Editing a minibinder against a bacterial helix-turn-helix protein

The target is a bacterial protein containing a transposase IS30-like helix-turn-helix domain, and the sequence used here may be just one domain of it. The binding site is mostly helical, with some adjoining loop, and mixes hydrophobic and charged side chains. A 73-residue minibinder meets it with two helices.

Target sequence: MATYPSLVKKRMRTFYRSLNERDRRHYAAIEALKLGHGGIGYISQVLGCDQKTISREITELESDIEPSDPLRKKEEAVNA

Starting binder: MSEKERAERLAKNLFEILELQVEENAGDKEFIRNFLKNAKKIEKLLRRFSGDSDKFSKEWKKVIKKAKKILKQ

Backbone model:
Amino acid sequence: MATYPSLVKKRMRTFYRSLNERDRRHYAAIEALKLGHGGIGYISQVLGCDQKTISREITELESDIEPSDPLRKKEEAVNA
Amino acid sequence: MSEKERAERLAKNLFEILELQVEENAGDKEFIRNFLKNAKKIEKLLRRFSGDSDKFSKEWKKVIKKAKKILKQ
């Protein structure tokens, strides 16, 4: 499994922290997909995010499911 | 900060990180294959960050070209 040097991991964390919650999930999924086996666990450790959140995001992306409302509260707000 | 400035900053930071990751793992062809295998999914997510800009597409193509070149070695 590939690993990154500390400088690269610091850049990843800084970028991650600059994102909103939705984009954080997307970014974590991108990073985990690139690593293959063990990637979810590694990225969770690097970024400090929940493995289940990463796994769910990847599954939704692989299913080519359009994000109708990833926050779920937006379906009603969008119509208002 | 304007939305244009935010999008440019995000794109710059993201592509710098992606290039560093490819370069740091250039000797690991399994990493590069996984990167290319998922390239379309990665691009879809990247476009959600910054929208659909020609600058974004040009930078993304450069990363992909570098990764493919590494596999040919």

Every structure and binding outcome here is computed rather than measured. Each variant is made from, and compared with, the parent sequence, meaning the best binder so far.

The predicted binding call for p.Leu45Lys is no real change. On the binder's second helix, Leu45 lies against target His26, Ala29, Ile30 and Leu61. Lysine keeps most of that packing, hydrogen bonds to His26 and forms a salt bridge with target Glu57. Its long carbon chain may stand in for leucine, but the parent sequence stays.

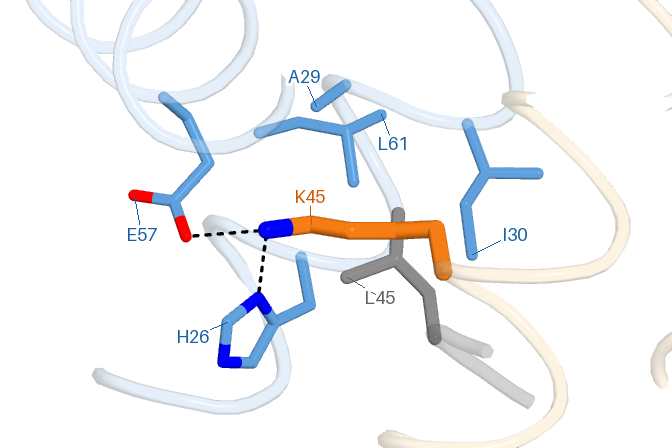
Binder p.Leu45Lys near target His26, Ile30, Glu57 and Leu61, with the old side chain gray, the new one orange and target residues blue. These views use one predicted model apiece and draw its polar contacts as dashes; a bond that most other predictions lack is treated as absent in the text.

The p.Leu10Ala + p.Glu16Asn + p.Glu24Gln variant roughly keeps its predicted affinity. Alanine gives up most of leucine's contact with target Phe15 and Leu19, asparagine loses the salt bridge to target Arg11, and glutamine still rests on target Pro5. The lost contacts seem dispensable here, though the edits are not kept.

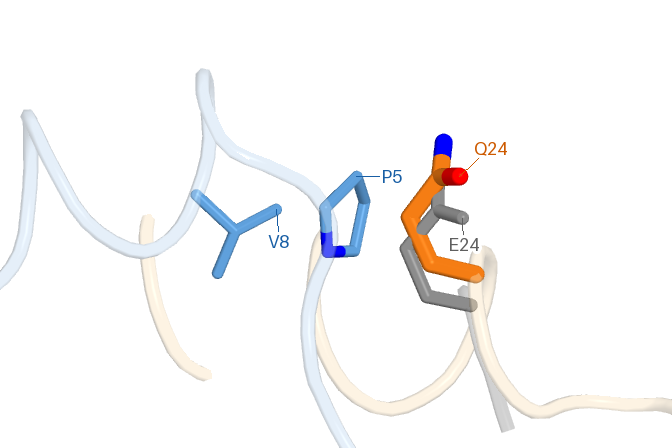
Binder p.Glu24Gln beside target Pro5 and Val8.

The thing to know about p.Gly27Lys is that it leaves the modelled interaction about the same. Neither residue makes lasting contact with the target from this binder loop, and glycine stays.

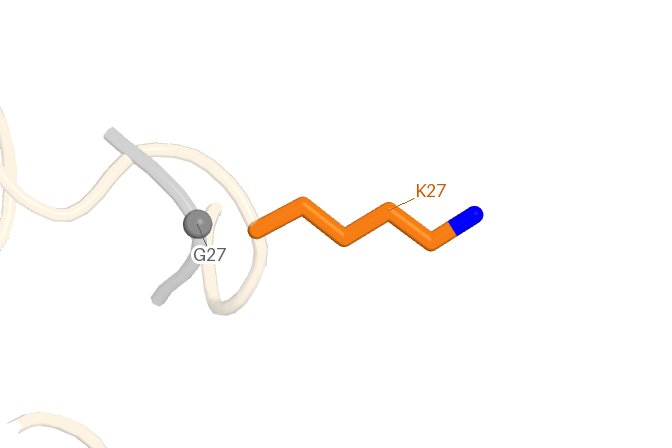
Binder p.Gly27Lys, with no target residue close enough to draw.

Against the parent sequence, p.Gln21Met + p.Phe35Tyr + p.Phe49Asn is predicted to lose heavily on binding. Methionine reaches target Tyr4 and Val8 but lacks glutamine's hydrogen bonds to target Glu31 and Lys34. Binder Tyr35 still meets Lys34, while Asn49 largely abandons the patch that phenylalanine covered, target Asp23, His26, Tyr27 and Ile30. Either loss could matter.

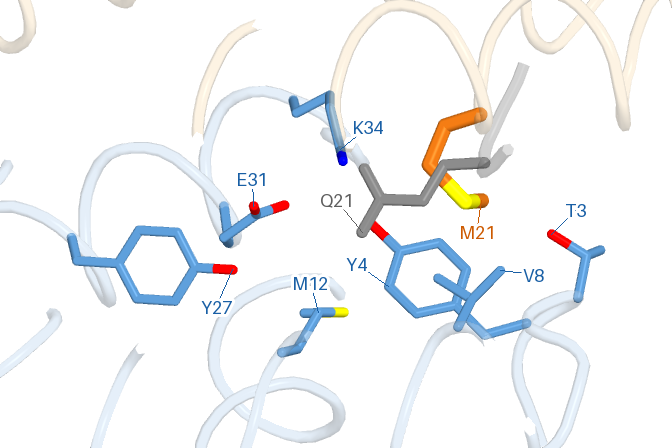
Binder p.Gln21Met among target Tyr4, Val8, Glu31 and Lys34.

The edit p.Leu14Ile produces tighter predicted binding than the parent sequence and is carried forward. Both side chains sit against target Phe15 and Tyr27 from the binder's first helix, so the local contacts do not explain the gain. New links nearby, including binder Arg6 to target Asp23 and binder Asn13 to target Arg11, suggest that the helix settles differently.

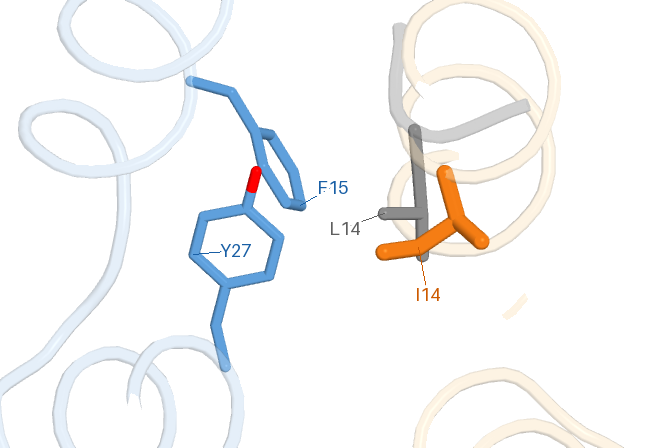
Binder p.Leu14Ile beside target Phe15 and Tyr27.

The combination p.Arg6Asn + p.Leu18Gln + p.Glu24Leu is expected to impair binding severely. Binder Gln18 makes fuller contact with target Lys34, but Asn6 drops the salt bridge to target Asp23 and Leu24 leaves target Pro5 and Val8. Binder Ile14 and Ile17 also come off target Phe15, hinting at a displaced first helix.

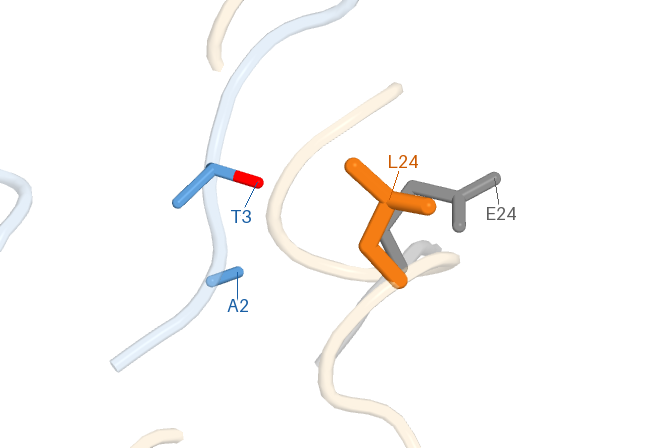
Binder p.Glu24Leu near target Ala2 and Thr3, with the old binder laid onto the new pose.

For p.Gln21Ile, the computed binding call is a large loss. Glutamine rests on target Tyr4 and hydrogen bonds to target Glu31 and Lys34, bonds that an isoleucine side chain cannot make. The variant cannot be placed reliably, but the result suggests that this charged spot needs a polar partner.

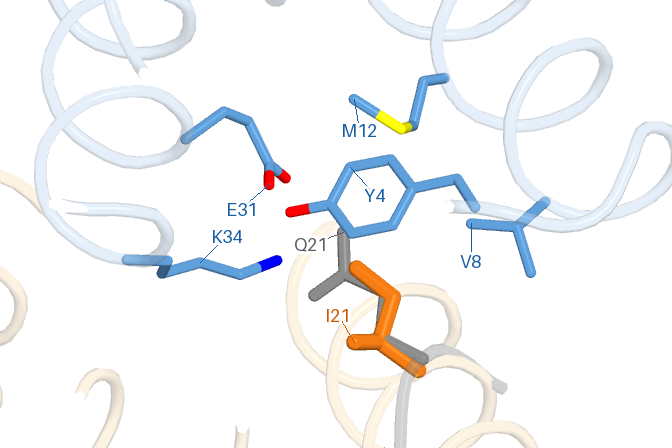
Binder p.Gln21Ile with target Tyr4, Glu31 and Lys34.

The p.Phe31Asp + p.Leu45Val + p.Phe49Leu variant loses a great deal of predicted affinity. Aspartate bonds to the backbone of target Ala2 but gives up target Tyr4 and Leu35. Valine no longer reaches target Ile65, and leucine keeps only target His26 and Ile30. Shrinking three hydrophobic side chains together may strip too much packing from the second helix.

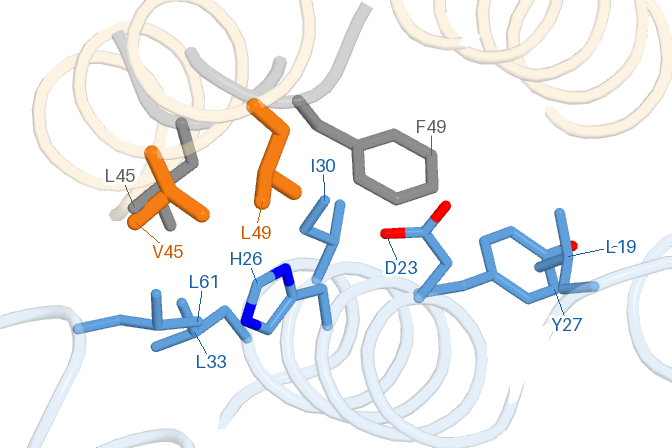
Binder p.Leu45Val + p.Phe49Leu near target His26, Tyr27, Ile30 and Leu61.

What matters about p.Ile17Asp is that it greatly weakens the modelled interaction. Isoleucine nestles among target Arg11, Met12 and Phe15, whereas the aspartate variant has no trustworthy bound arrangement. Burying a charge against this largely hydrophobic surface is probably costly, even with an arginine close by.

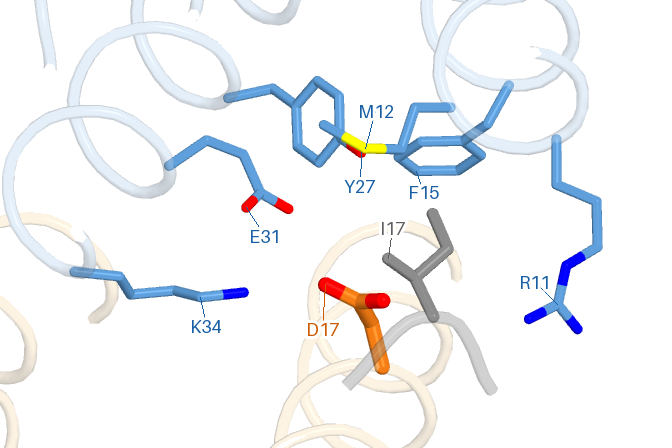
Binder p.Ile17Asp with target Arg11, Met12 and Phe15.

Set against the parent sequence, p.Leu18Ile + p.Asp28Leu + p.Asn34Ser loses on predicted binding. Binder positions 18 and 28 only graze the target before and after, and serine preserves asparagine's hydrogen bonds to the backbone of target Lys34 and Leu35. These contacts offer no clear explanation.

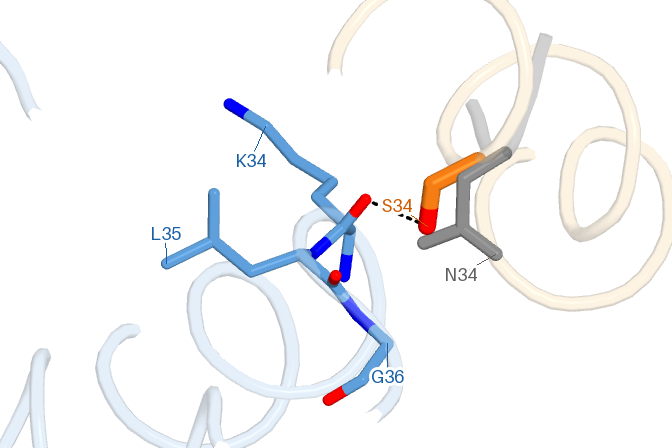
Binder p.Asn34Ser beside target Lys34, Leu35 and Gly36.

Making p.Leu10Arg + p.Ile17Val + p.Phe31His in the binder produces looser predicted binding. Arginine keeps target Phe15 and adds Ser18, while histidine swaps packing against target Tyr4 for a hydrogen bond. The shorter valine loses target Phe15, a plausible cost that cannot be separated from the other edits.

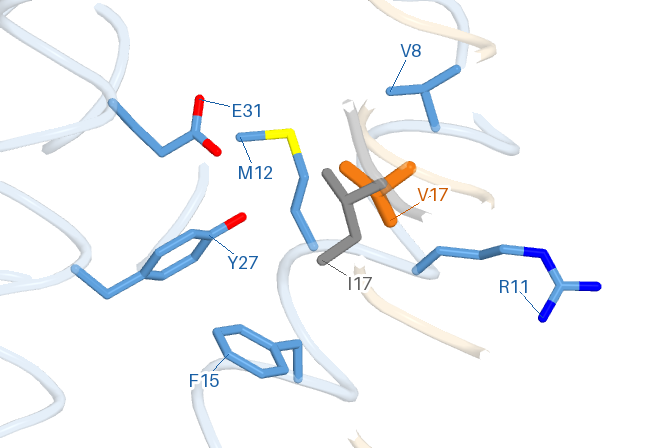
Binder p.Ile17Val among target Arg11, Met12 and Phe15.

On its own, p.Asn13Ile is expected to impair binding. Isoleucine still touches target Phe15 but cannot reproduce asparagine's hydrogen bond to target Arg11. Extra hydrophobic surface apparently does not repay that loss.

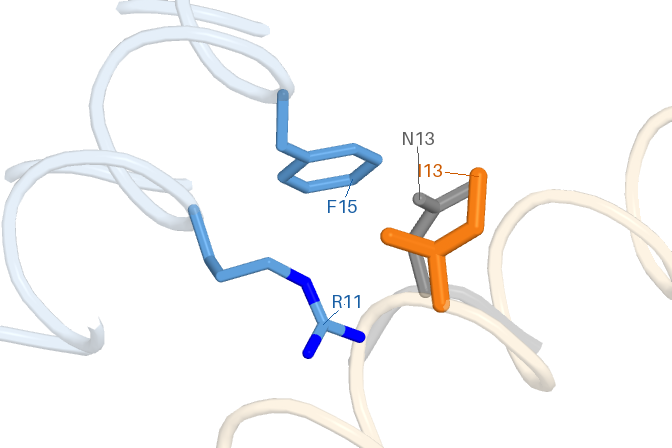
Binder p.Asn13Ile beside target Arg11 and Phe15.

The call for p.Arg48Lys is essentially no change in predicted binding. Either residue forms a salt bridge with target Asp64, so the two positive side chains look interchangeable. The parent sequence retains arginine.

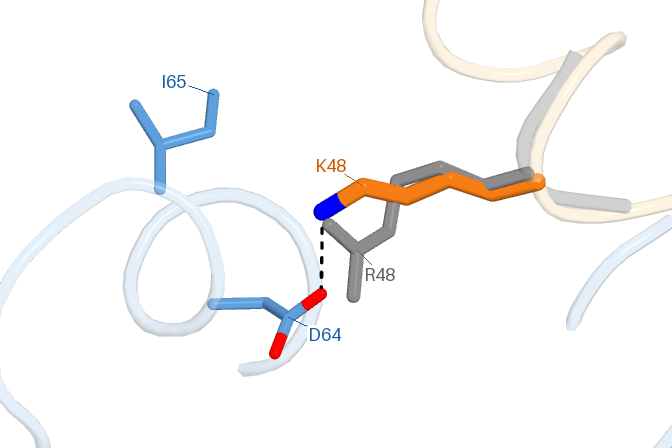
Binder p.Arg48Lys near target Asp64 and Ile65.

The p.Phe31Trp + p.Leu46Ile + p.Phe49Ile variant gains predicted affinity and becomes the parent sequence. Tryptophan trades contact with target Ala2 and Leu35 for target Lys34 and hydrogen bonds to target Tyr4, offering a ring NH that phenylalanine lacks. Binder Ile46 stays on target Ile30, and Ile49 covers less ground but holds target Asp23, His26 and Tyr27. Binder Asn38 and Lys41 also settle against target Leu33. No single edit can take the credit.

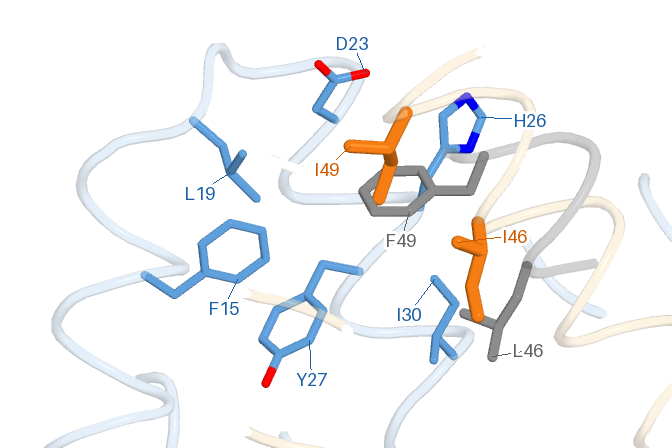
Binder p.Leu46Ile + p.Phe49Ile near target Asp23, His26, Tyr27 and Ile30.

Compared with this parent sequence, p.Asn25Met is predicted to lose on binding. Methionine lies against target Ala2 and Tyr4, which asparagine only brushed. Meanwhile the binder's second helix sheds contacts with target Asp23, His26 and Leu61, so a closer fit here may disturb the fit elsewhere.

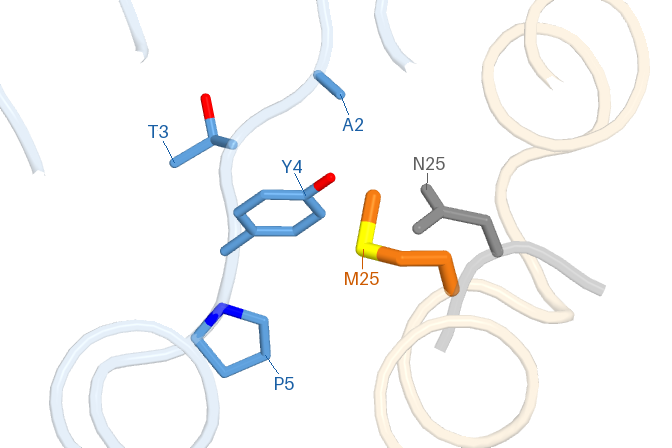
Binder p.Asn25Met beside target Ala2, Thr3, Tyr4 and Pro5.

Introducing p.Leu10Lys produces tighter computed binding, and the edit joins the parent sequence. Leucine leaned on target Phe15, whereas lysine runs along target Leu19 and forms a salt bridge with target Asp23. A carbon chain with a positive tip seems well suited to a hydrophobic patch bordered by an acid.

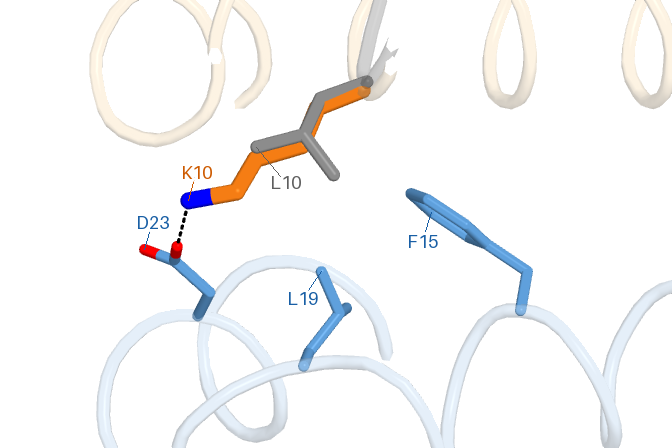
Binder p.Leu10Lys with target Phe15, Leu19 and Asp23.

Together, p.Lys10Ile + p.Asn13Glu + p.Ile14Tyr are expected to impair binding sharply. The first two edits remove the salt bridge to target Asp23 and the hydrogen bond to target Arg11. The bulky tyrosine moves off target Phe15 and onto Tyr27 and Ile30. All three changes may contribute.

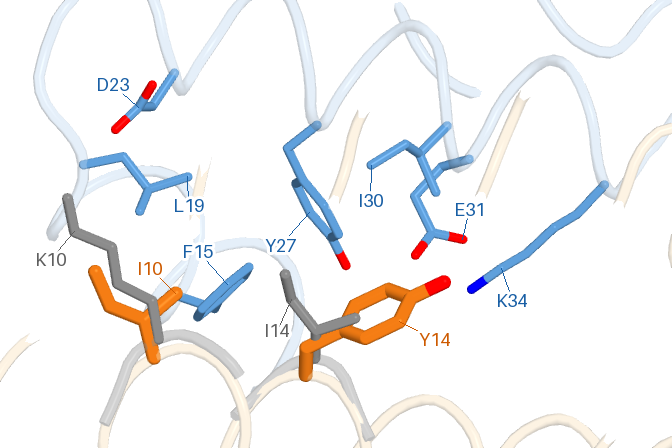
Binder p.Lys10Ile + p.Ile14Tyr near target Phe15, Asp23, Tyr27 and Ile30.

The modelled binding call for p.Glu24Met + p.Asn34Glu + p.Ile42Gln is roughly no change, so the parent sequence stands. Methionine stays on target Pro5, glutamate touches target Leu35 and Gly36 without the earlier backbone hydrogen bond, and glutamine keeps target Leu33 while exchanging Lys34 for Ile30. These positions appear to allow some variety.

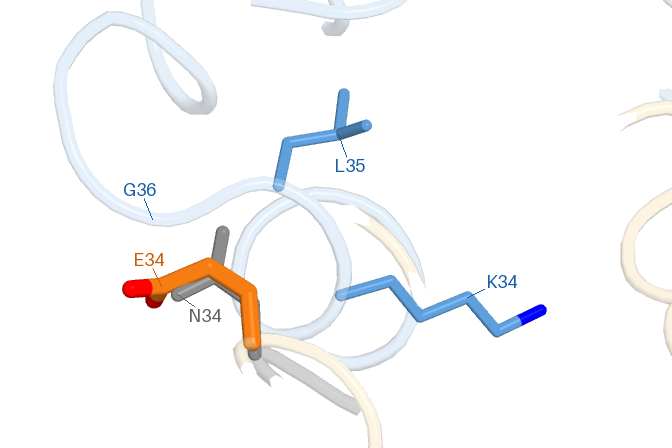
Binder p.Asn34Glu beside target Lys34, Leu35 and Gly36.

The best design overall carries p.Leu10Lys + p.Leu14Ile + p.Phe31Trp + p.Leu46Ile + p.Phe49Ile. It is predicted to bind far better than the starting binder, with a confidently modelled interface.

Final binder: MSEKERAERKAKNIFEILELQVEENAGDKEWIRNFLKNAKKIEKLIRRISGDSDKFSKEWKKVIKKAKKILKQ

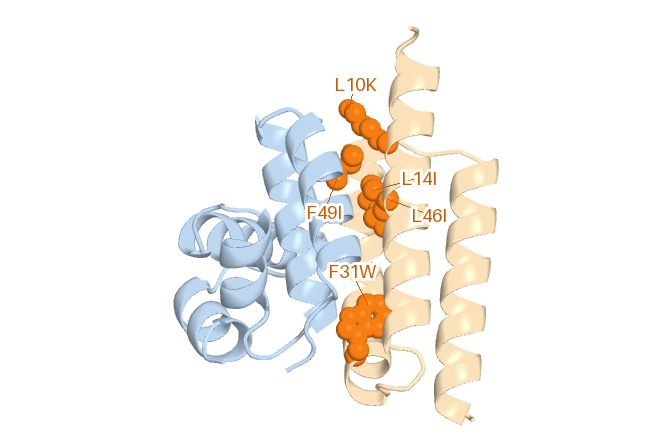
The final complex, with the target pale blue, the binder pale orange and side chains that differ from the start as orange spheres.

On the binder's first helix, the predictions favor Ile14 and Ile17 against target Phe15, flanked by well-matched polar residues: Lys10 for target Asp23, Asn13 for target Arg11, and Gln21 for target Glu31 and Lys34. On the second helix, they favor Trp31, Ile46 and Ile49 as a set, placing a large aromatic by target Tyr4 and hydrophobic side chains along target His26, Tyr27 and Ile30. Binder position 45 accepts leucine or lysine, and position 48 can offer either arginine or lysine to target Asp64.

The clearest things to avoid in the binder, according to the predictions, are aspartate at position 17 and hydrophobic replacements for Gln21, Asn13 or Asn25. Small polar residues at positions 31 and 49 also look risky, although they appear only alongside other edits.